Q: The target is an acyl carrier protein from Listeria, with the sequence MDNLKGQQVFLTLKEFIVDIIGEDVAEFIEIAPSSRFVQDLEMDSIQIVVFAEKVKKEYDMSTKFVGWISKKSMRKIMNMTVGDVVEFIVHKQ

The starting nanobody, numbered sequentially along its chain, is QVQLVESGGGLVQAGGSLRLSCAASGFTFIILVMAWYRQAPGKEREWVAAIATIGGRTKYADSVKGRFTISRDNAKNTVYLQMNSLKPEDTAVYYCYVESDRPYWGQGTQVTVSA

In silico complex, binder last:
């Protein structure tokens, strides 16, 4: 396993989240691997789709990433973390 | 089988109102976004309004803000577009759009606004 790959992916995802929620909001919120998109970062599903498109463009993930999200139950989406997405990207699911 | 069924289009005079409906059925996966687009003759398709199924945020194109309202029925996977104070430039085919495992498009419903 690449010892720095997960850290680099996380920093890239953090940048995407800051772009989406805005710098003003990002100053008052911690963005960590344990942060949940909906419950901690207060992102709505439009913002999650925008995030998914940024991930697709950066990592050449075609349609698999949005499909991965949409196949989850509502409960799993409500609890999904930034770290879950880092792991998905690193394992290229 | 996935289906998007639009209804509510028609002919109306300027200043009038119409309510569009789009019923989504046959989806196995979570619907993330429901939206409306429109396409006028000779123009590219343009986004009109969207609603998040998680969080409920609505968004509108500047050209329709204050006149159009997007809403959804949480129980029925149905999205609506209430169009008030219609203008001739609102004349277009209106398309339902759903983001789920991938983008899905309806076949469109014609809205014609006469002067």
């Amino acid at each position: 396993m690449d010892n720095l790959k997960g850290q680099q992916v996380f920093l890239t995802l953090k940048e995407f989240i800051v772009d989406i929620i805005g710098e003003d909001v990002a100053e008052f919120i911690e963005i960590a691997p344990s942060s949940r998109f909906v419950q901690d970062l207060e992102m709505d599903s439009i913002q999650i789709v925008v995030f998914a498109e940024k991930v697709k463009k950066e990592y050449d993930m075609s349609t698999k990433f949005v499909g991965w999200i949409s196949k989850k139950s509502m409960r799993k989406i409500m609890n999904m973390t930034v770290g879950d997405v880092v792991e998905f990207i690193v394992h290229k699911q | 089988q996935v289906q998007l069924v639009e209804s509510g289009g028609g002919l109306v005079q300027a200043g009038g109102s119409l309510r569009l409906s789009c019923a989504a059925s046959g989806f196995t996966f979570i619907i993330l976004v429901m939206a409306w687009y429109r396409q006028a003759p000779g123009k590219e398709r343009e986004w009109v309004a969207a609603i998040a199924t998680i969080g409920g945020r609505t968004k509108y194109a500047d050209s329709v803000k204050g006149r159009f309202t997007i809403s959804r029925d949480n129980a029925k996977n149905t999205v609506y577009l209430q169009m008030n104070s219609l203008k001739p430039e609102d004349t277009a085919v209106y398309y339902c759009y759903v983001e789920s495992d991938r983008p899905y498009w309806g076949q469109g419903t014609q809205v014609t606004v006469s002067a």

A: All the structures and outcomes discussed here are model predictions, not experimental measurements.

Q: What does G55N do in the nanobody's CDR2?

A: Predicted affinity falls sharply. The glycine only grazes the target's D44, yet with asparagine there is no reliable model of the complex. The loop may need the flexibility or small size of glycine. The starting sequence remains the working design.

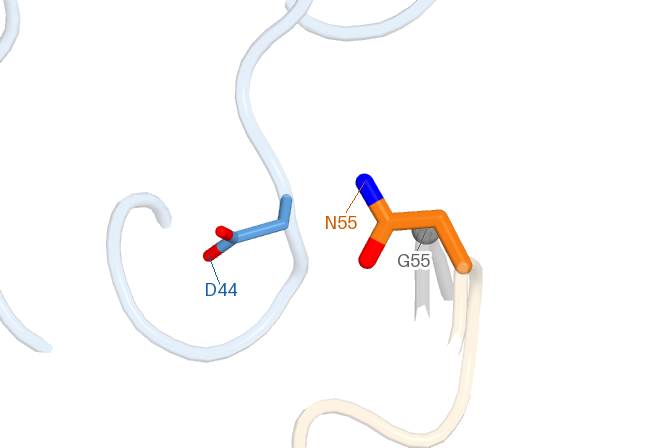
G55N beside the target's D44, with the old side chain in gray, the new one in orange and target residues in blue. Only one of the repeated predictions is pictured each time, with dashes for its possible hydrogen bonds; only those that persist from model to model count as bonds in the text.

Q: And D101T, in CDR3?

A: Predicted affinity is about the same. The aspartate forms a backbone hydrogen bond with the target's S70. Threonine instead rests against the target's G67 and K71, while the nanobody's neighboring S100 picks up a backbone bond to S70. The exchange seems to even out, and the change is not kept.

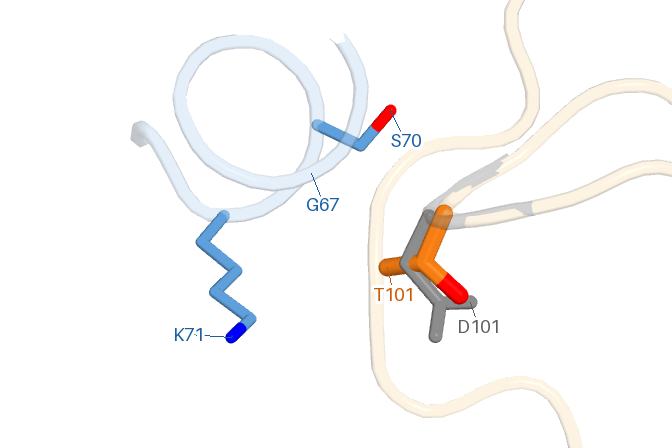
D101T with the target's G67, S70 and K71.

Q: How does A52Y fare in CDR2?

A: It brings a large predicted loss. The nanobody's A52 nestles against the target's D44, S45 and I46, where a loop runs into a helix. Tyrosine leaves the binding mode uncertain, probably because there is no room for a ring.

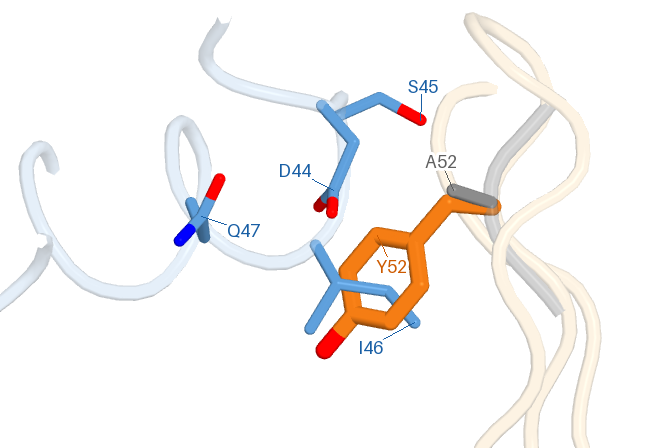
A52Y laid onto the earlier design's pose, with the target's D44, S45, I46 and Q47.

Q: What about I54F, in the same loop?

A: That design is predicted to bind worse. The isoleucine lies against the target's V38, S45 and M74, and its backbone hydrogen-bonds to S45. Phenylalanine keeps all of this and also reaches the target's D44, I48 and I77. Touching more does not help here; perhaps the flat ring fits the site less comfortably than a branched chain.

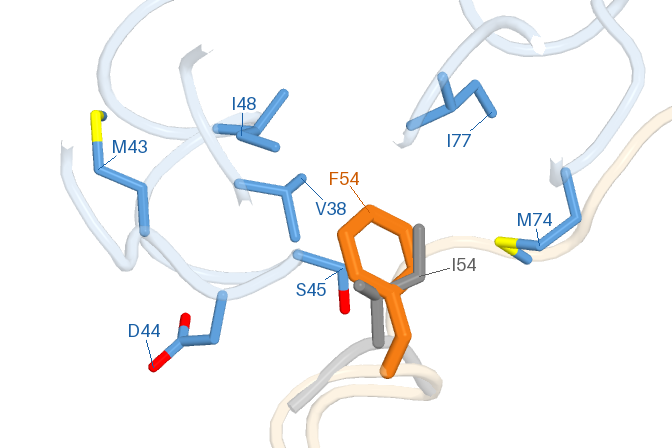
I54F among the target's V38, M43, D44, S45, I48, M74 and I77.

Q: What happens with A52S?

A: Predicted affinity falls steeply. Serine touches the same target residues as alanine, D44, S45 and I46, so the contacts alone do not explain it. One possibility is that its hydroxyl is shielded from water without finding a hydrogen-bond partner.

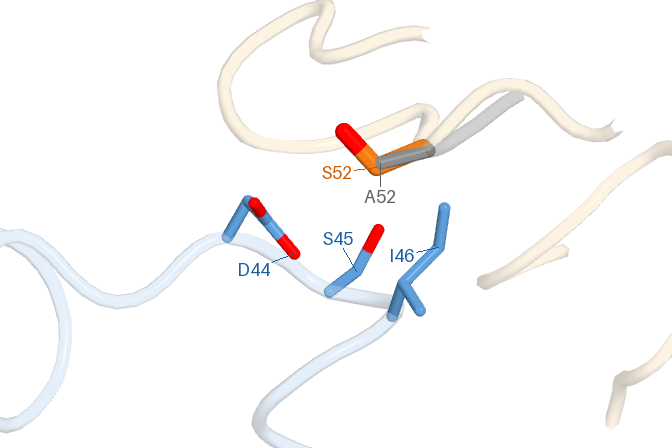
A52S against the target's D44, S45 and I46.

Q: What does D101Y give?

A: A predicted loss. Tyrosine retains the aspartate's backbone bond to the target's S70, but its ring finds no new packing, and the nanobody's V-domain loop CDR1 loses the packing of I30 against S70. The extra bulk may disturb its surroundings with nothing in return.

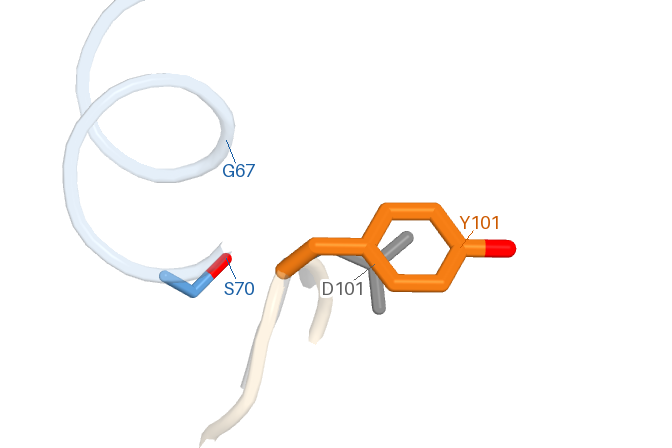
D101Y near the target's G67 and S70.

Q: How about I30V, in CDR1?

A: Predicted affinity rises, and this becomes the working design. The isoleucine sits against the target's S70, M74 and I77, with a hydrogen bond between its backbone and that of S70. Valine keeps everything except the M74 contact. The reason for the gain is not obvious, though a shorter hydrophobic side chain may settle in more easily.

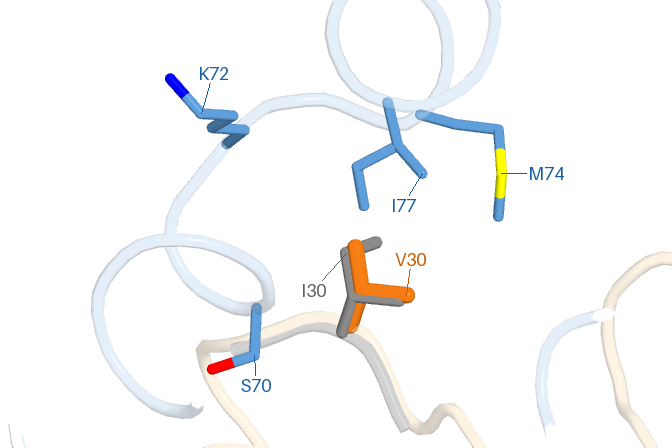
I30V with the target's S70, K72, M74 and I77.

Q: With V30 in place, what does A52F do?

A: The design is predicted to bind far worse. Alanine's close fit against the target's D44, S45 and I46 gives way to a complex that cannot be modelled with confidence. Since tyrosine and serine also lose, the position appears to need something both small and nonpolar.

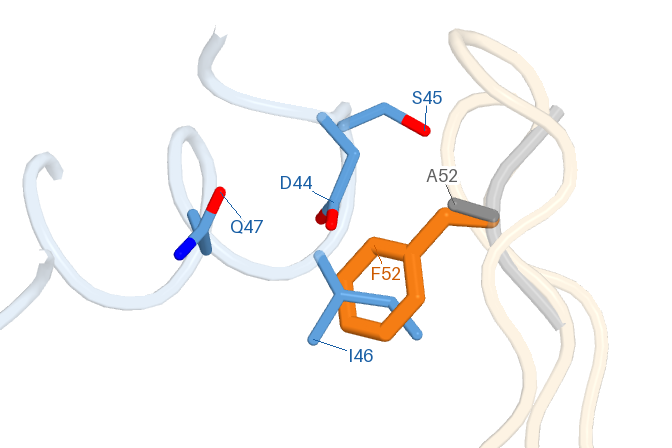
A52F laid onto the earlier design's pose, with the target's D44, S45, I46 and Q47.

Q: And D101N?

A: Predicted affinity falls. Asparagine has nearly the shape of aspartate and makes the same backbone bond to the target's S70, so the contacts offer no explanation. Losing the charge is unlikely to be the whole story, because uncharged threonine is tolerated.

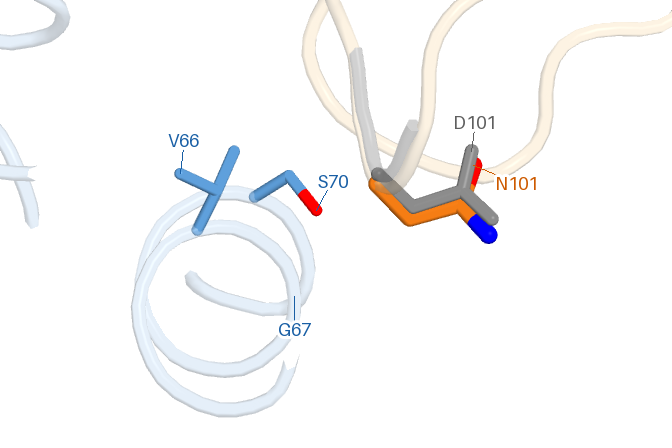
D101N near the target's V66, G67 and S70.

Q: What comes of I54K?

A: A large predicted loss, with no dependable placement of the nanobody. The isoleucine lies beside the target's S45 and against the hydrophobic V38 and M74. Lysine would bring a charge into that oily patch, which is probably costly.

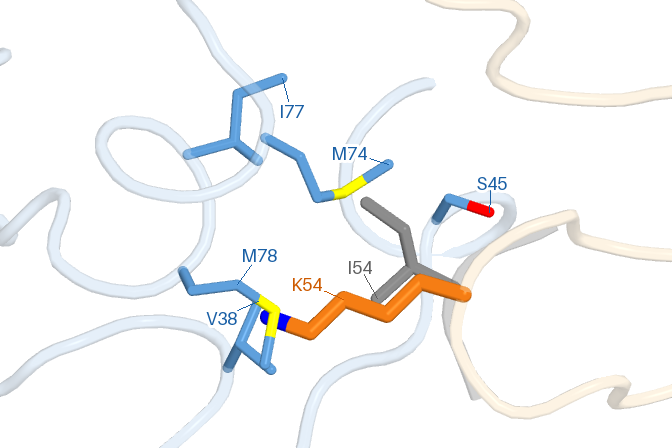
I54K laid onto the earlier design's pose, with the target's V38, S45, M74, I77 and M78.

Q: What is the effect of S100G, in CDR3?

A: There is no real change in predicted affinity. Serine and glycine alike only brush the target's V66 and S70. Elsewhere, the nanobody's F29 loses its packing on the target's K71, and V30 its packing on S70, apparently at little cost. The working design keeps S100.

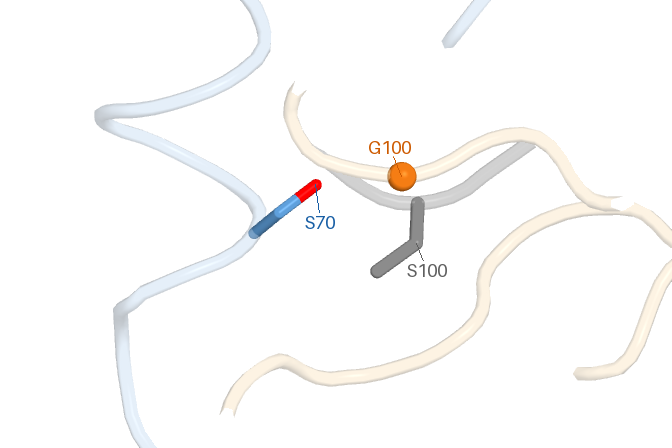
S100G beside the target's S70.

Q: How does A50L do, in CDR2?

A: It is predicted to bind worse. Alanine hardly reaches the target's I46, whereas leucine presses against it. However, the nanobody's K59 loses its own contact with I46, and its A52 loses contact with the target's S45. The larger side chain seems to nudge its neighbors out of place.

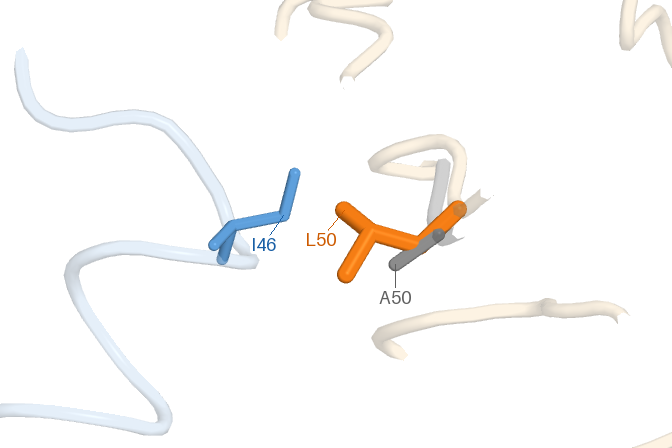
A50L beside the target's I46.

Q: What about D101W?

A: Predicted affinity rises, making this the new working design. Aspartate's backbone bond to the target's S70 is gone, and tryptophan packs among the target's I48, A52, I69, S70 and I77. That largely hydrophobic surface plausibly suits a broad indole ring; tyrosine does not make these contacts.

The neighbors shift too. The nanobody's V30 gains the target's M74 and its I54 gains M78, while V30 gives up its bond and packing with S70, and F29 leaves the target's K71.

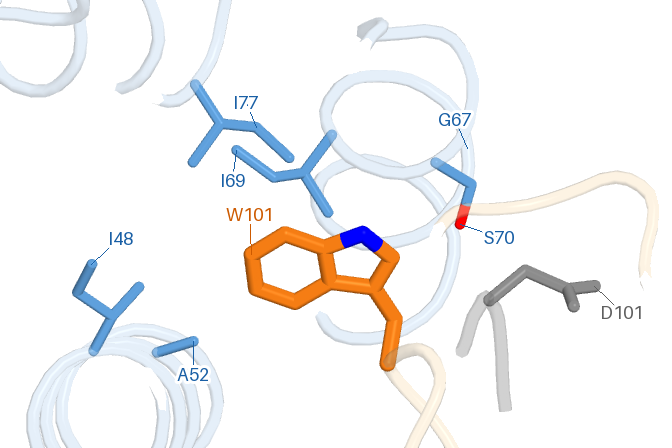
D101W among the target's I48, A52, G67, I69, S70 and I77.

Q: What does L32V do in CDR1?

A: Predicted affinity falls a long way. The leucine rests on the target's S45 and V49 and makes a backbone hydrogen bond to S45. With valine, no trustworthy complex emerges. It may be too short to fill the space, or its branching near the backbone may distort the loop.

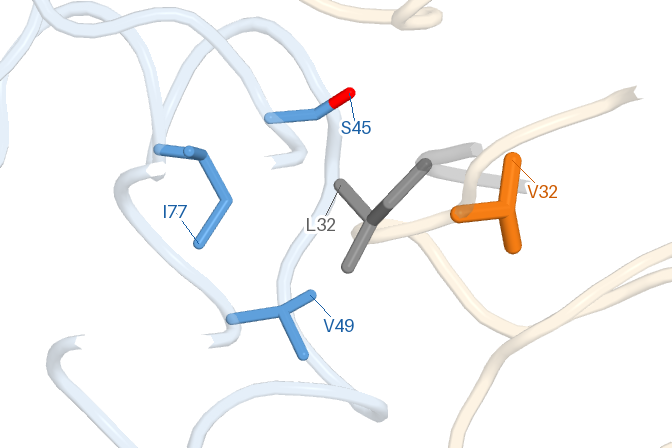
L32V with the target's S45, V49 and I77.

Q: And F29S, in the same loop?

A: This gives a predicted gain and is carried into the working design. Phenylalanine and serine both touch the target's S70, so the ring seems dispensable. The nanobody's W101 now forms a backbone hydrogen bond with the target's K56, while V30 loses contact with the target's I77. Removing bulk may let the loops settle more favorably.

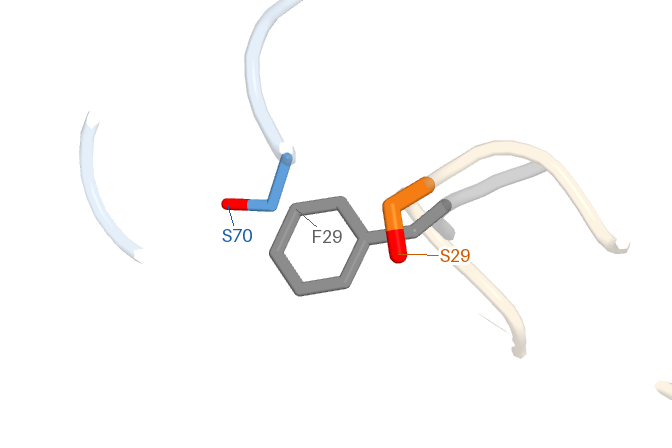
F29S beside the target's S70.

Q: How does T53I fare in CDR2?

A: Predicted affinity holds roughly steady. Threonine and isoleucine make the same backbone hydrogen bond to the target's S45, which suggests that this position works mainly through its main chain. T53 stays.

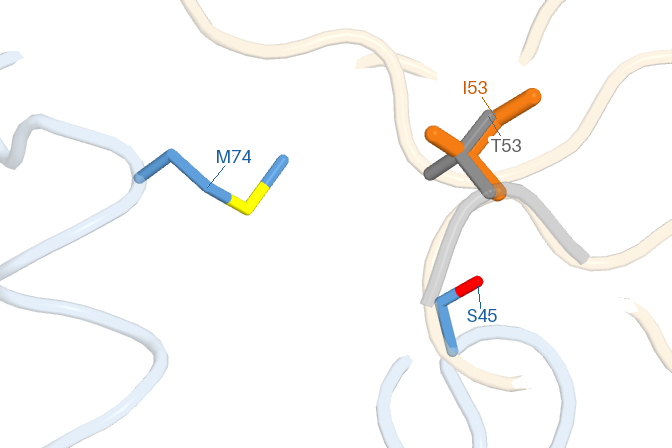
T53I with the target's S45 and M74.

Q: What happens with W101D, restoring the original residue?

A: The design is predicted to bind much worse. It loses tryptophan's packing on the target's I48, A52, I69, S70 and I77, along with the bond to K56. Aspartate bonds to S70 again, and the nanobody's V30 recovers its S70 bond and its packing on S70 and I77. Meanwhile V30 leaves the target's M74, and the nanobody's I54 leaves M78. The restored contacts appear to be a poor substitute for the ring, so W101 stays.

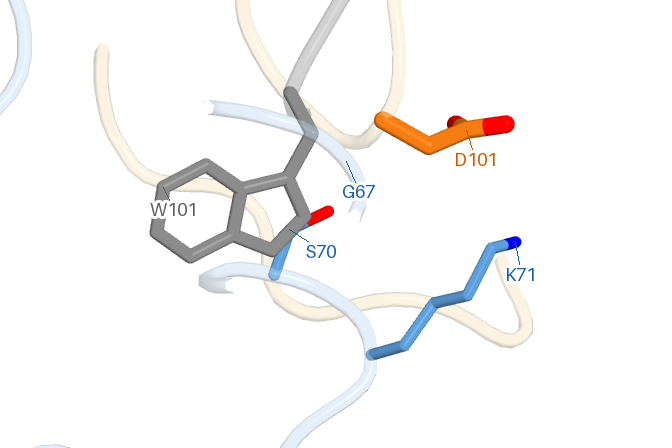
W101D with the target's G67, S70 and K71, showing the old binder laid onto the new pose.

Q: And S29A, in CDR1?

A: Predicted affinity is essentially unchanged. Alanine touches the target's S70 just as serine does, suggesting that small size matters more here than the hydroxyl. The working design keeps S29.

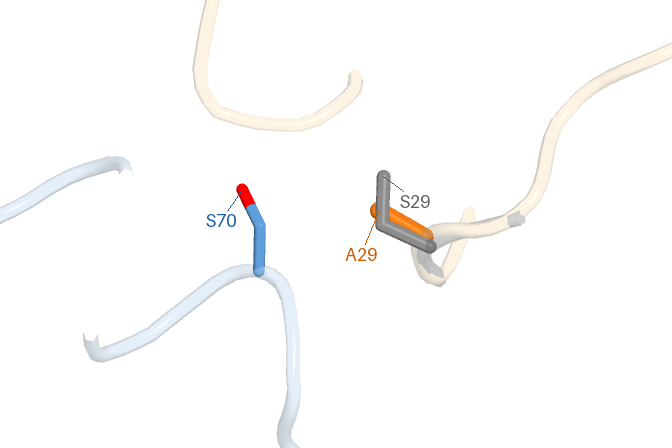
S29A beside the target's S70.

Q: Which design comes out best overall?

A: The one combining I30V, D101W and F29S. It is predicted to bind far better than the starting nanobody, and its interface is modelled with confidence.

Its sequence is QVQLVESGGGLVQAGGSLRLSCAASGFTSVILVMAWYRQAPGKEREWVAAIATIGGRTKYADSVKGRFTISRDNAKNTVYLQMNSLKPEDTAVYYCYVESWRPYWGQGTQVTVSA

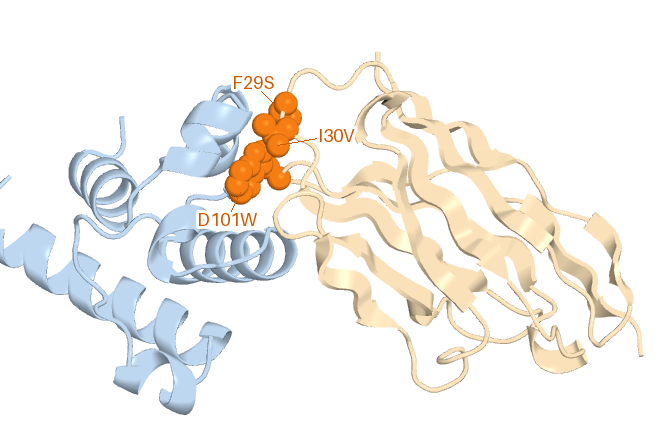
The final complex, with the target in pale blue, the nanobody in pale orange and the side chains that differ from the start as orange spheres.

Q: What does this target want from a binder?

A: The predictions favor a close fit around the target's D44, S45 and I46. The nanobody's L32, T53 and I54 hydrogen-bond to S45 through their backbones. Leucine is preferred to valine at 32, where it also covers the target's V49. Position 54 favors isoleucine over an aromatic or charged side chain against the target's V38, M74 and M78. Alanine suits 50 and 52, and glycine suits 55. The nanobody's R57 forms a salt bridge with D44, and its V33 and K59 rest on I46, though none of these is varied.

The other favored anchor is tryptophan at 101, against the target's hydrophobic I48, A52, I69 and I77. In CDR1, the models prefer a small residue at 29 and valine at 30, while 53 and 100 tolerate the changes tried.

They argue against a ring or hydroxyl at 52, extra bulk at 50 or 55, and adding contacts for their own sake. A larger side chain is predicted to pay off where it finds a hydrophobic surface that matches its shape.